The target is an ABM domain-containing protein.

Target sequence: MTITVNILYQGEGEKAHLFADEMVSSGLVYKIRQQSGNLRYEYFVPLDNQQAILLIDEWENQEAIDIHHKSPMMTKIAELREKYQLRLKVTRYQQID

Starting binder sequence: RYEPTQEADDEPIAAAERLLIAQKRIEEEAERKRGGRLTRREEAALERYSAMLDIIYAKNGLT

Predicted starting complex, target first:
């Protein structure tokens, strides 16, 4: 069963947008999309909270997420979030039918 | 149809991120000083941080 994770990134001023820009420009998004079992990894600007960035990432199963969590990309993401001093909220969804 | 299974805010995610950065710092120091050889203290810290990360990720479904 597929798993979808919504991550809302929030920061001062344009920091969330700059974070997303660097995730793209550094090639991290491309590499994550190449990982086995990644079905989606997209950033959106919420219309009612335009300073924030929403990530929707989707994975085939928990094994794919577990492999992603052990990859060196997690450390790079952590460094970028610290650089831009972002807060985040994560909601995990599982397909049930 | 989808159902939410887990929600997390900044605290558990920041803890995981601190552990990842701490692991990288240990590995970089070992590379700089000893060509990548870890001391016993460094090995123990890396193992403990990995175990803590496994728990955080299992409980929170972080990405």
């Amino acid at each position: 069963m597929t798993i979808t994770v919504n991550i809302l990134y929030q920061g001062e001023g344009e920091k969330a947008h700059l974070f997303a820009d660097e995730m793209v420009s550094s090639g991290l998004v491309y590499k994550i999309r190449q990982q086995s079992g990644n079905l989606r990894y997209e950033y959106f600007v919420p219309l009612d909270n335009q300073q924030a960035i929403l990530l929707i990432d989707e994975w085939e199963n928990q094994e794919a997420i577990d492999i992603h969590h052990k990859s060196p990309m997690m450390t790079k993401i952590a460094e970028l979030r610290e650089k831009y001093q972002l807060r985040l909220k994560v909601t995990r969804y599982q397909q049930i039918d | 149809r989808y159902e939410p299974t887990q929600e997390a805010d900044d605290e558990p995610i920041a803890a995981a991120e601190r552990l990842l950065i701490a692991q990288k710092r240990i590995e970089e120091e070992a590379e700089r000083k000893r060509g990548g050889r870890l001391t016993r203290r460094e090995e123990a810290a890396l193992e403990r941080y990995s175990a803590m990360l496994d728990i955080i990720y299992a409980k929170n479904g972080l990405t």

All structures and outcomes below are computed predictions, plausible but untested by experiment.

Q: D10Q with Y57R in the starting binder: keep or toss?

A: Toss; predicted binding worsens. The changes remove an acid from the binder's first helix and add a positive charge to its second. Neither design docks reliably, so contacts offer no explanation. The starting binder remains the current lead.

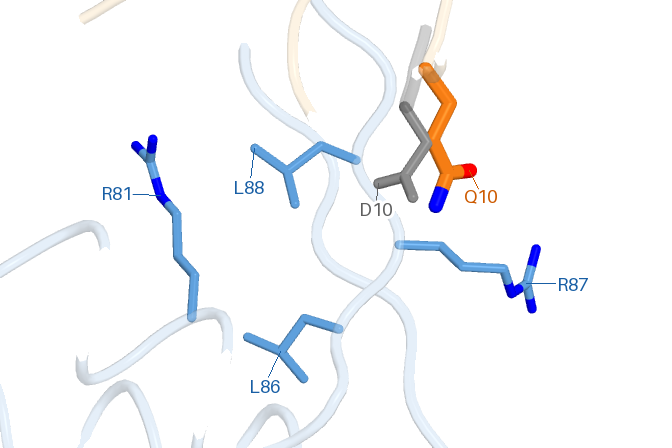
D10Q is shown with the old side chain in gray, the new in orange, and target R81, L86, R87 and L88 in blue. In every panel, a dashed line is a polar contact in that particular model; some don't hold up in repeat predictions, and the text doesn't count them.

Q: Would the binder bind better or worse after E7W and D54A?

A: Worse, by prediction. The binder's strand and second helix each trade an acid for a hydrophobic residue. Its placement is still uncertain, and neither change can be blamed alone.

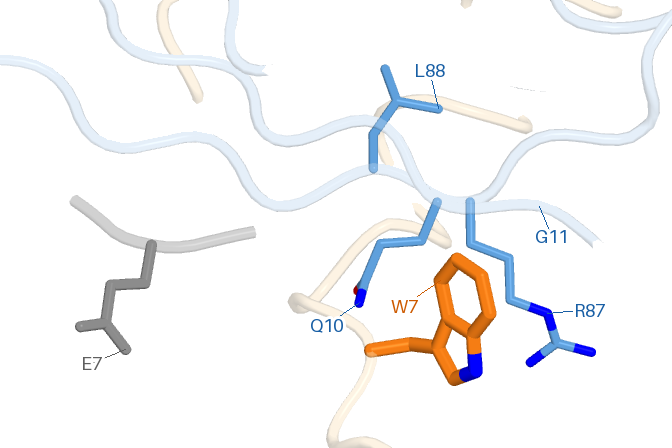
E7W appears near target Q10, G11, R87 and L88, with the old binder overlaid on the new pose.

Q: How do D10Q and L20F alter the interaction with the target?

A: The modelled interaction is diminished. The binder's first helix loses a charge and gains an aromatic ring, but there is no dependable pose to interpret.

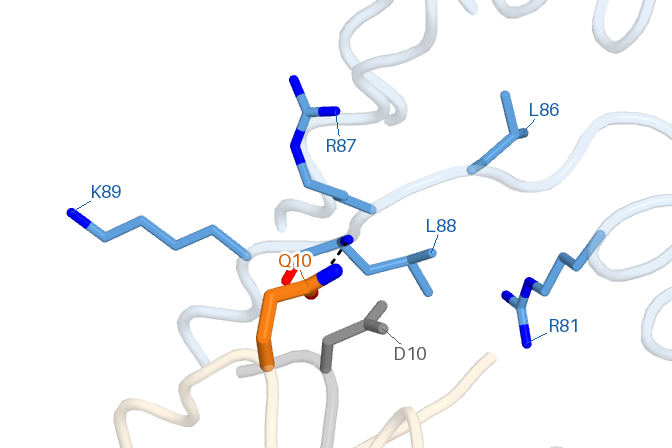
D10Q is drawn with target R81 and L86 through K89.

Q: Does E3R improve complementarity at the interface?

A: No, predicted binding is about the same. Reversing this charge on the binder's strand leaves the docking unresolved, and the starting sequence stays.

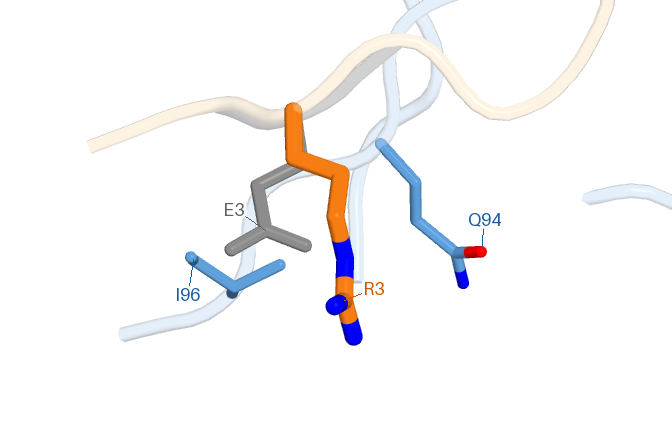
E3R is shown beside target Q94 and I96.

Q: D10T: keep or toss, as far as binding goes?

A: Toss; computed binding worsens. Threonine puts a small, neutral, branched side chain in the binder's first helix. Without a settled pose, the cause is unclear.

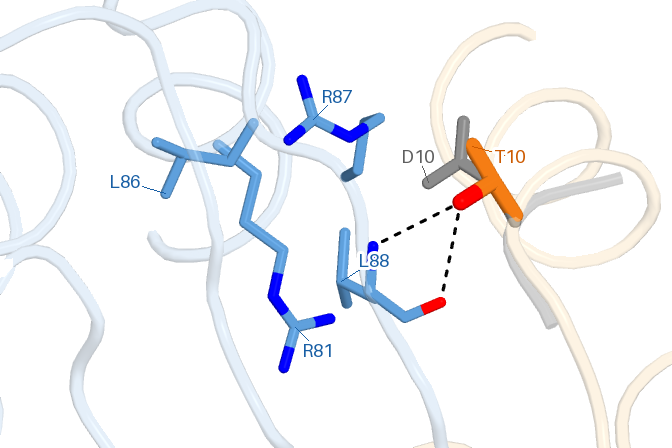
D10T appears with target R81, L86, R87 and L88.

Q: Would binding be better or worse after I13V and E17D?

A: Far better, the model predicts, and this becomes the current lead. Both first-helix side chains shrink by one carbon, and the binder now has a well-defined pose. Its V13 rests against target R81 and L88, while its D17 touches target A78 and forms a salt bridge with R81. Shorter side chains may let the helix seat properly, though this round cannot divide the credit.

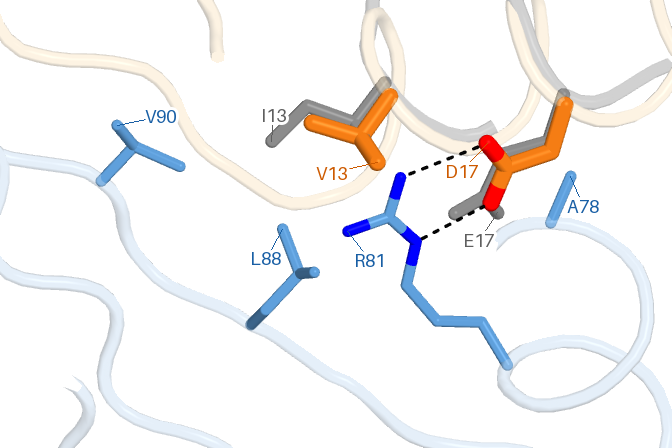
I13V and E17D are drawn with target A78, R81, L88 and V90.

Q: How do P4M and D54Q affect the interaction?

A: They leave the predicted interaction essentially unaltered and are not adopted. On the binder's strand, methionine keeps proline's contact with target Y93 and adds T91, but neighboring residues lose packing against target I96 and T91 and a hydrogen bond to R92. These effects may cancel. Binder position 54 only grazes target K70 either way.

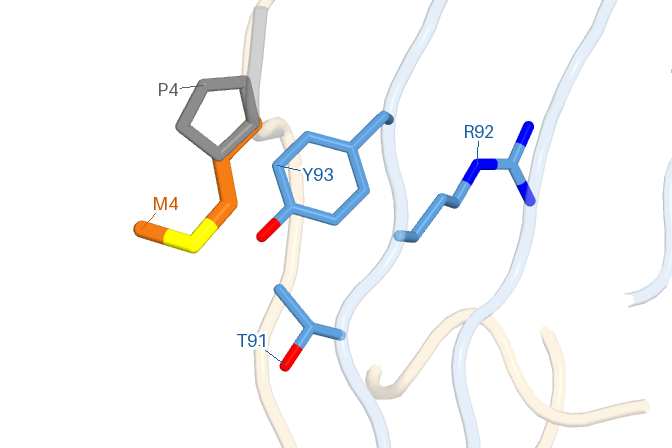
P4M is shown with target T91, R92 and Y93.

Q: Do L20A and K24M improve the fit to the target?

A: No, expected binding worsens. In the binder's first helix, L20 covers target M74, T75 and A78, whereas alanine hardly reaches T75. Methionine preserves the packing of binder K24 against target T75 and E79 but cannot form its salt bridge to E79. Binder D10 also loses its backbone pairing with target L88. Any of these losses could contribute.

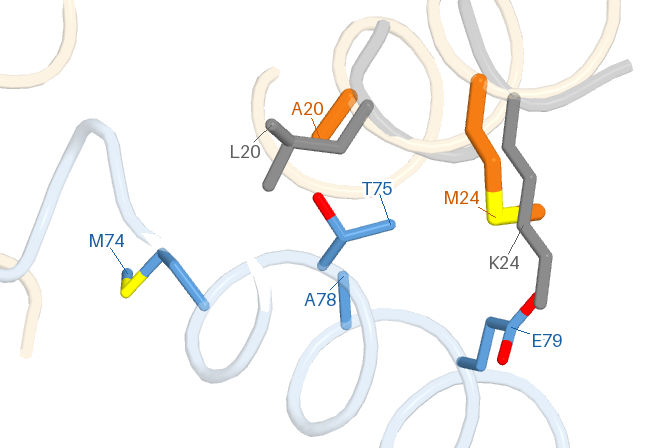
L20A and K24M appear with target M74, T75, A78 and E79.

Q: D17W: keep or toss?

A: Toss; predicted binding worsens sharply. The bulky, neutral ring cannot replace aspartate's salt bridge to target R81, and the binder no longer has a reliable placement.

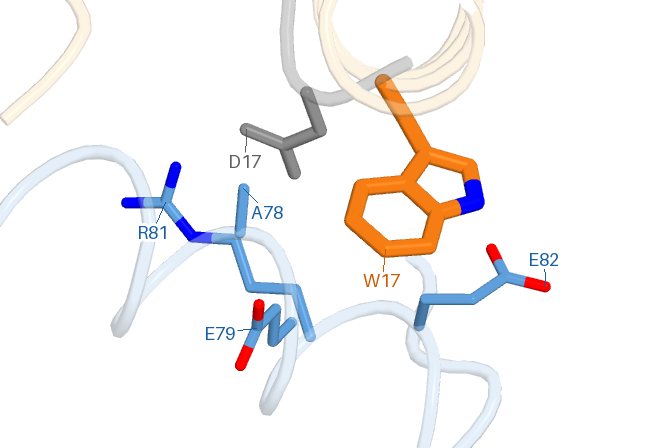
D17W is drawn with target A78, E79, R81 and E82.

Q: Would the binder bind better or worse after L62G?

A: Better, by prediction, so it joins the current lead. In the binder's tail, glycine gives up leucine's contact with target V90 but keeps the backbone hydrogen bond to target H69. Binder T63 exchanges packing against target V5 and I65 for backbone hydrogen bonds to Y41 and H68, and binder T5 gains a hydrogen bond to target R92. Glycine's flexibility plausibly lets the tail settle more favorably.

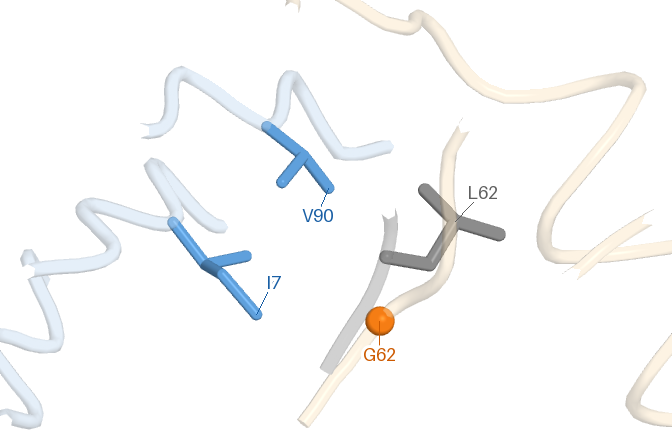
L62G is shown near target I7 and V90, with the old binder overlaid on the new pose.

Q: How does D17G alter the interaction?

A: The computed interaction is greatly diminished. Glycine loses the salt bridge to target R81 and scarcely meets A78. Binder L20 also loses target A78, and binder T63 loses both new hydrogen bonds. The flexibility that seems to suit the tail may also unsettle this helix.

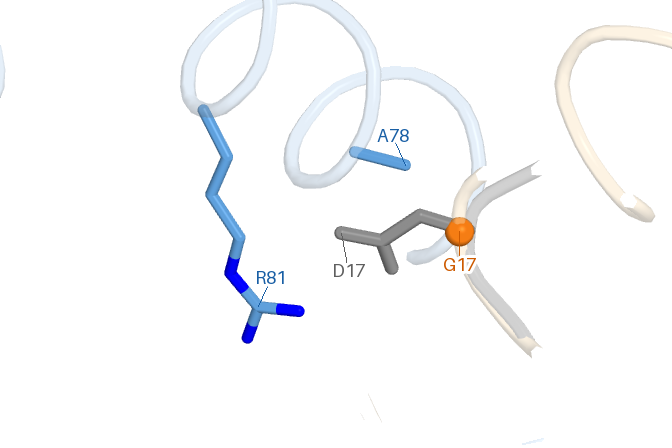
D17G appears beside target A78 and R81.

Q: Does D17L improve complementarity with the target?

A: No, predicted binding is far worse, and the pose becomes uncertain. Leucine favors helices and is closer to aspartate in size than tryptophan is, which suggests that the missing charge opposite target R81 matters.

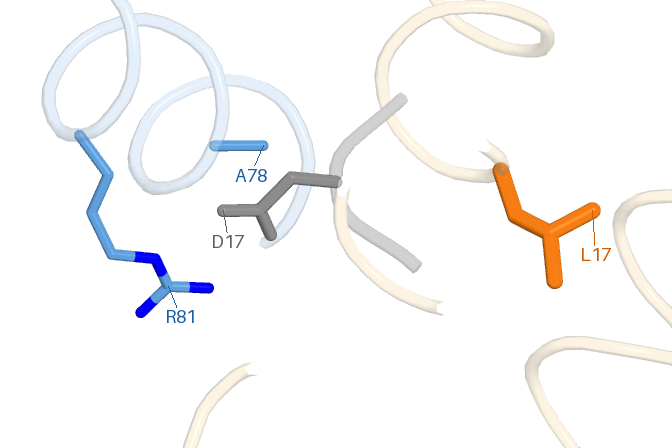
D17L is drawn with target A78 and R81, the variant overlaid on the earlier design's pose.

Q: D10T, this time on the current lead: keep or toss?

A: Keep; modelled binding improves. Threonine retains aspartate's backbone pairing with target L88, adds another hydrogen bond to that residue's backbone, and leans against target R87. Nearby, binder A8 gains contact with target V90, while binder E7 loses its packing against target T91. The same change hurts the starting design, so its benefit probably depends on the helix already being seated.

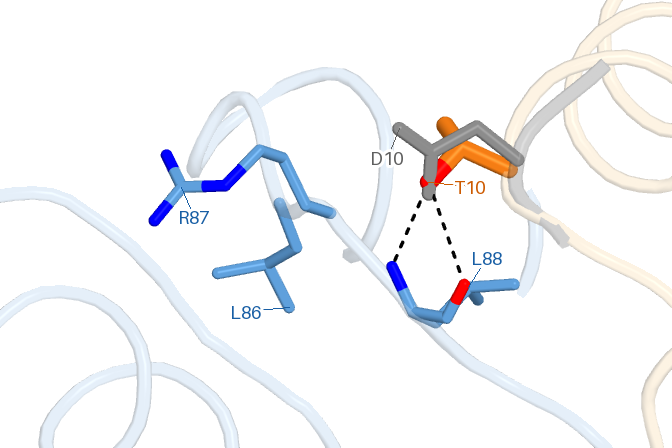
D10T is shown with target L86, R87 and L88.

Q: Would binding be better or worse after D17Y?

A: Far worse, according to the model. Tyrosine can form hydrogen bonds, but it lacks aspartate's charge for pairing with target R81, and no trustworthy pose remains.

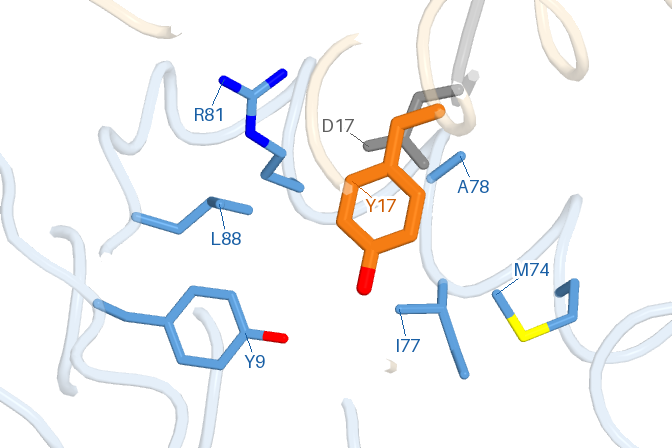
D17Y appears among target Y9, M74, I77, A78, R81 and L88.

Q: How does E3I affect the interaction?

A: The predicted interaction is about the same, so the current lead stands. Both residues pair with the backbone of target Q94 and lie against I96, suggesting that this binder strand position needs no charge. Binder T63 loses its contacts with target Y41 and H68 at no evident net cost.

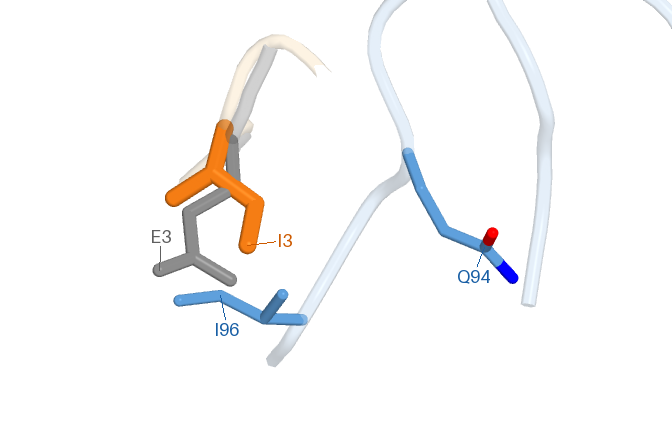
E3I is drawn beside target Q94 and I96.

Q: Does V13W improve the fit at the interface?

A: No, computed binding worsens. Tryptophan keeps valine's contact with target L88 and extends to V90, but binder A8 loses its own contact there, and binder T63 loses its hydrogen bond to target Y41. The large ring on the first helix may crowd the binder's strand.

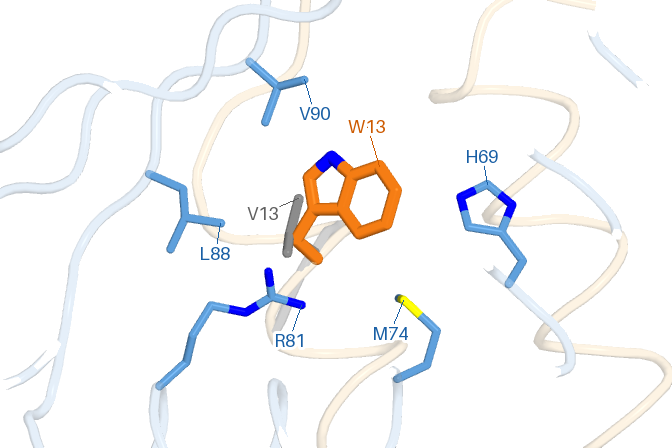
V13W is shown with target H69, M74, R81, L88 and V90.

Q: E7F with D9Y: keep or toss?

A: Toss; predicted binding worsens. The two acids, in the binder's strand and the following loop, only brush the target. Phenylalanine now lies against target T91 and tyrosine against K89, so the added contacts do not explain the decline.

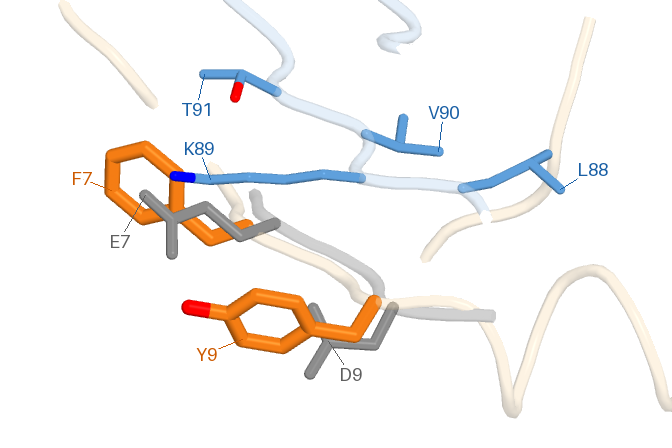
E7F and D9Y appear with target L88, K89, V90 and T91.

Q: Would the binder bind better or worse after D17S?

A: Far worse, by prediction. Serine still touches target A78 and adds E82, but the salt bridge to R81 is gone. Being small and polar is apparently not enough here.

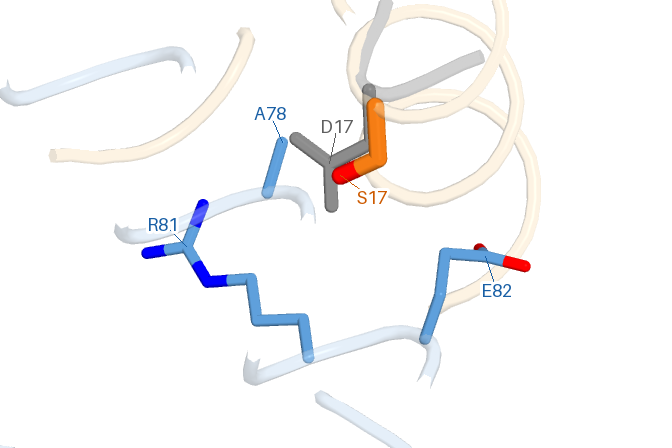
D17S is drawn with target A78, R81 and E82.

Q: How does Y57R alone alter the interaction?

A: The modelled interaction is diminished. On the binder's second helix, arginine sits against target H69 as tyrosine does and adds a hydrogen bond to its backbone. However, binder A8 loses target V90, and binder T63 loses its hydrogen bonds to target Y41 and H68. These shifts, or the loss of the aromatic ring, may outweigh the gain.

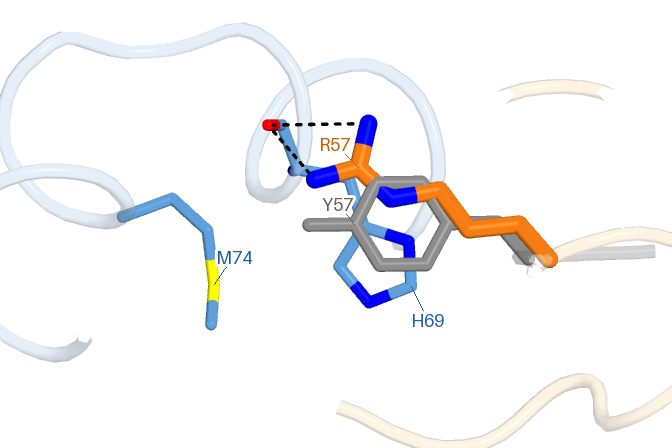
Y57R is shown beside target H69 and M74.

The best design overall carries D10T, I13V, E17D and L62G, and is predicted to bind far better than the start: RYEPTQEADTEPVAAADRLLIAQKRIEEEAERKRGGRLTRREEAALERYSAMLDIIYAKNGGT

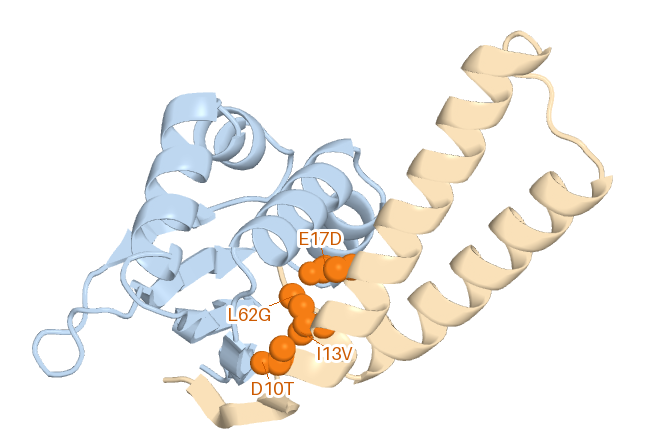
The whole complex shows the target in pale blue and the binder in pale orange, with side chains that differ from the start as orange spheres.

The predictions most clearly favor a short acid at binder position 17, facing target R81. Glycine, serine, leucine, tyrosine and tryptophan all fare far worse than aspartate. Along the same helix they favor threonine at 10, once the helix is seated, and compact valine at 13, both against target L88. Leucine at 20 covers target M74, T75 and A78, and lysine at 24 pairs with target E79, though their separate contributions are unresolved.

The modelled interface also rests on backbone hydrogen bonds from binder positions 1, 3, 5, 6 and 8 to the target stretch from V90 to I96, with some side-chain freedom at 3 and 4. Near target H69, the predictions prefer tyrosine to arginine at binder position 57, and flexible glycine to leucine at 62. They argue against giving up salt bridges, and against adding aromatic bulk at 13, or at 7 and 9 together, even when it creates new contacts.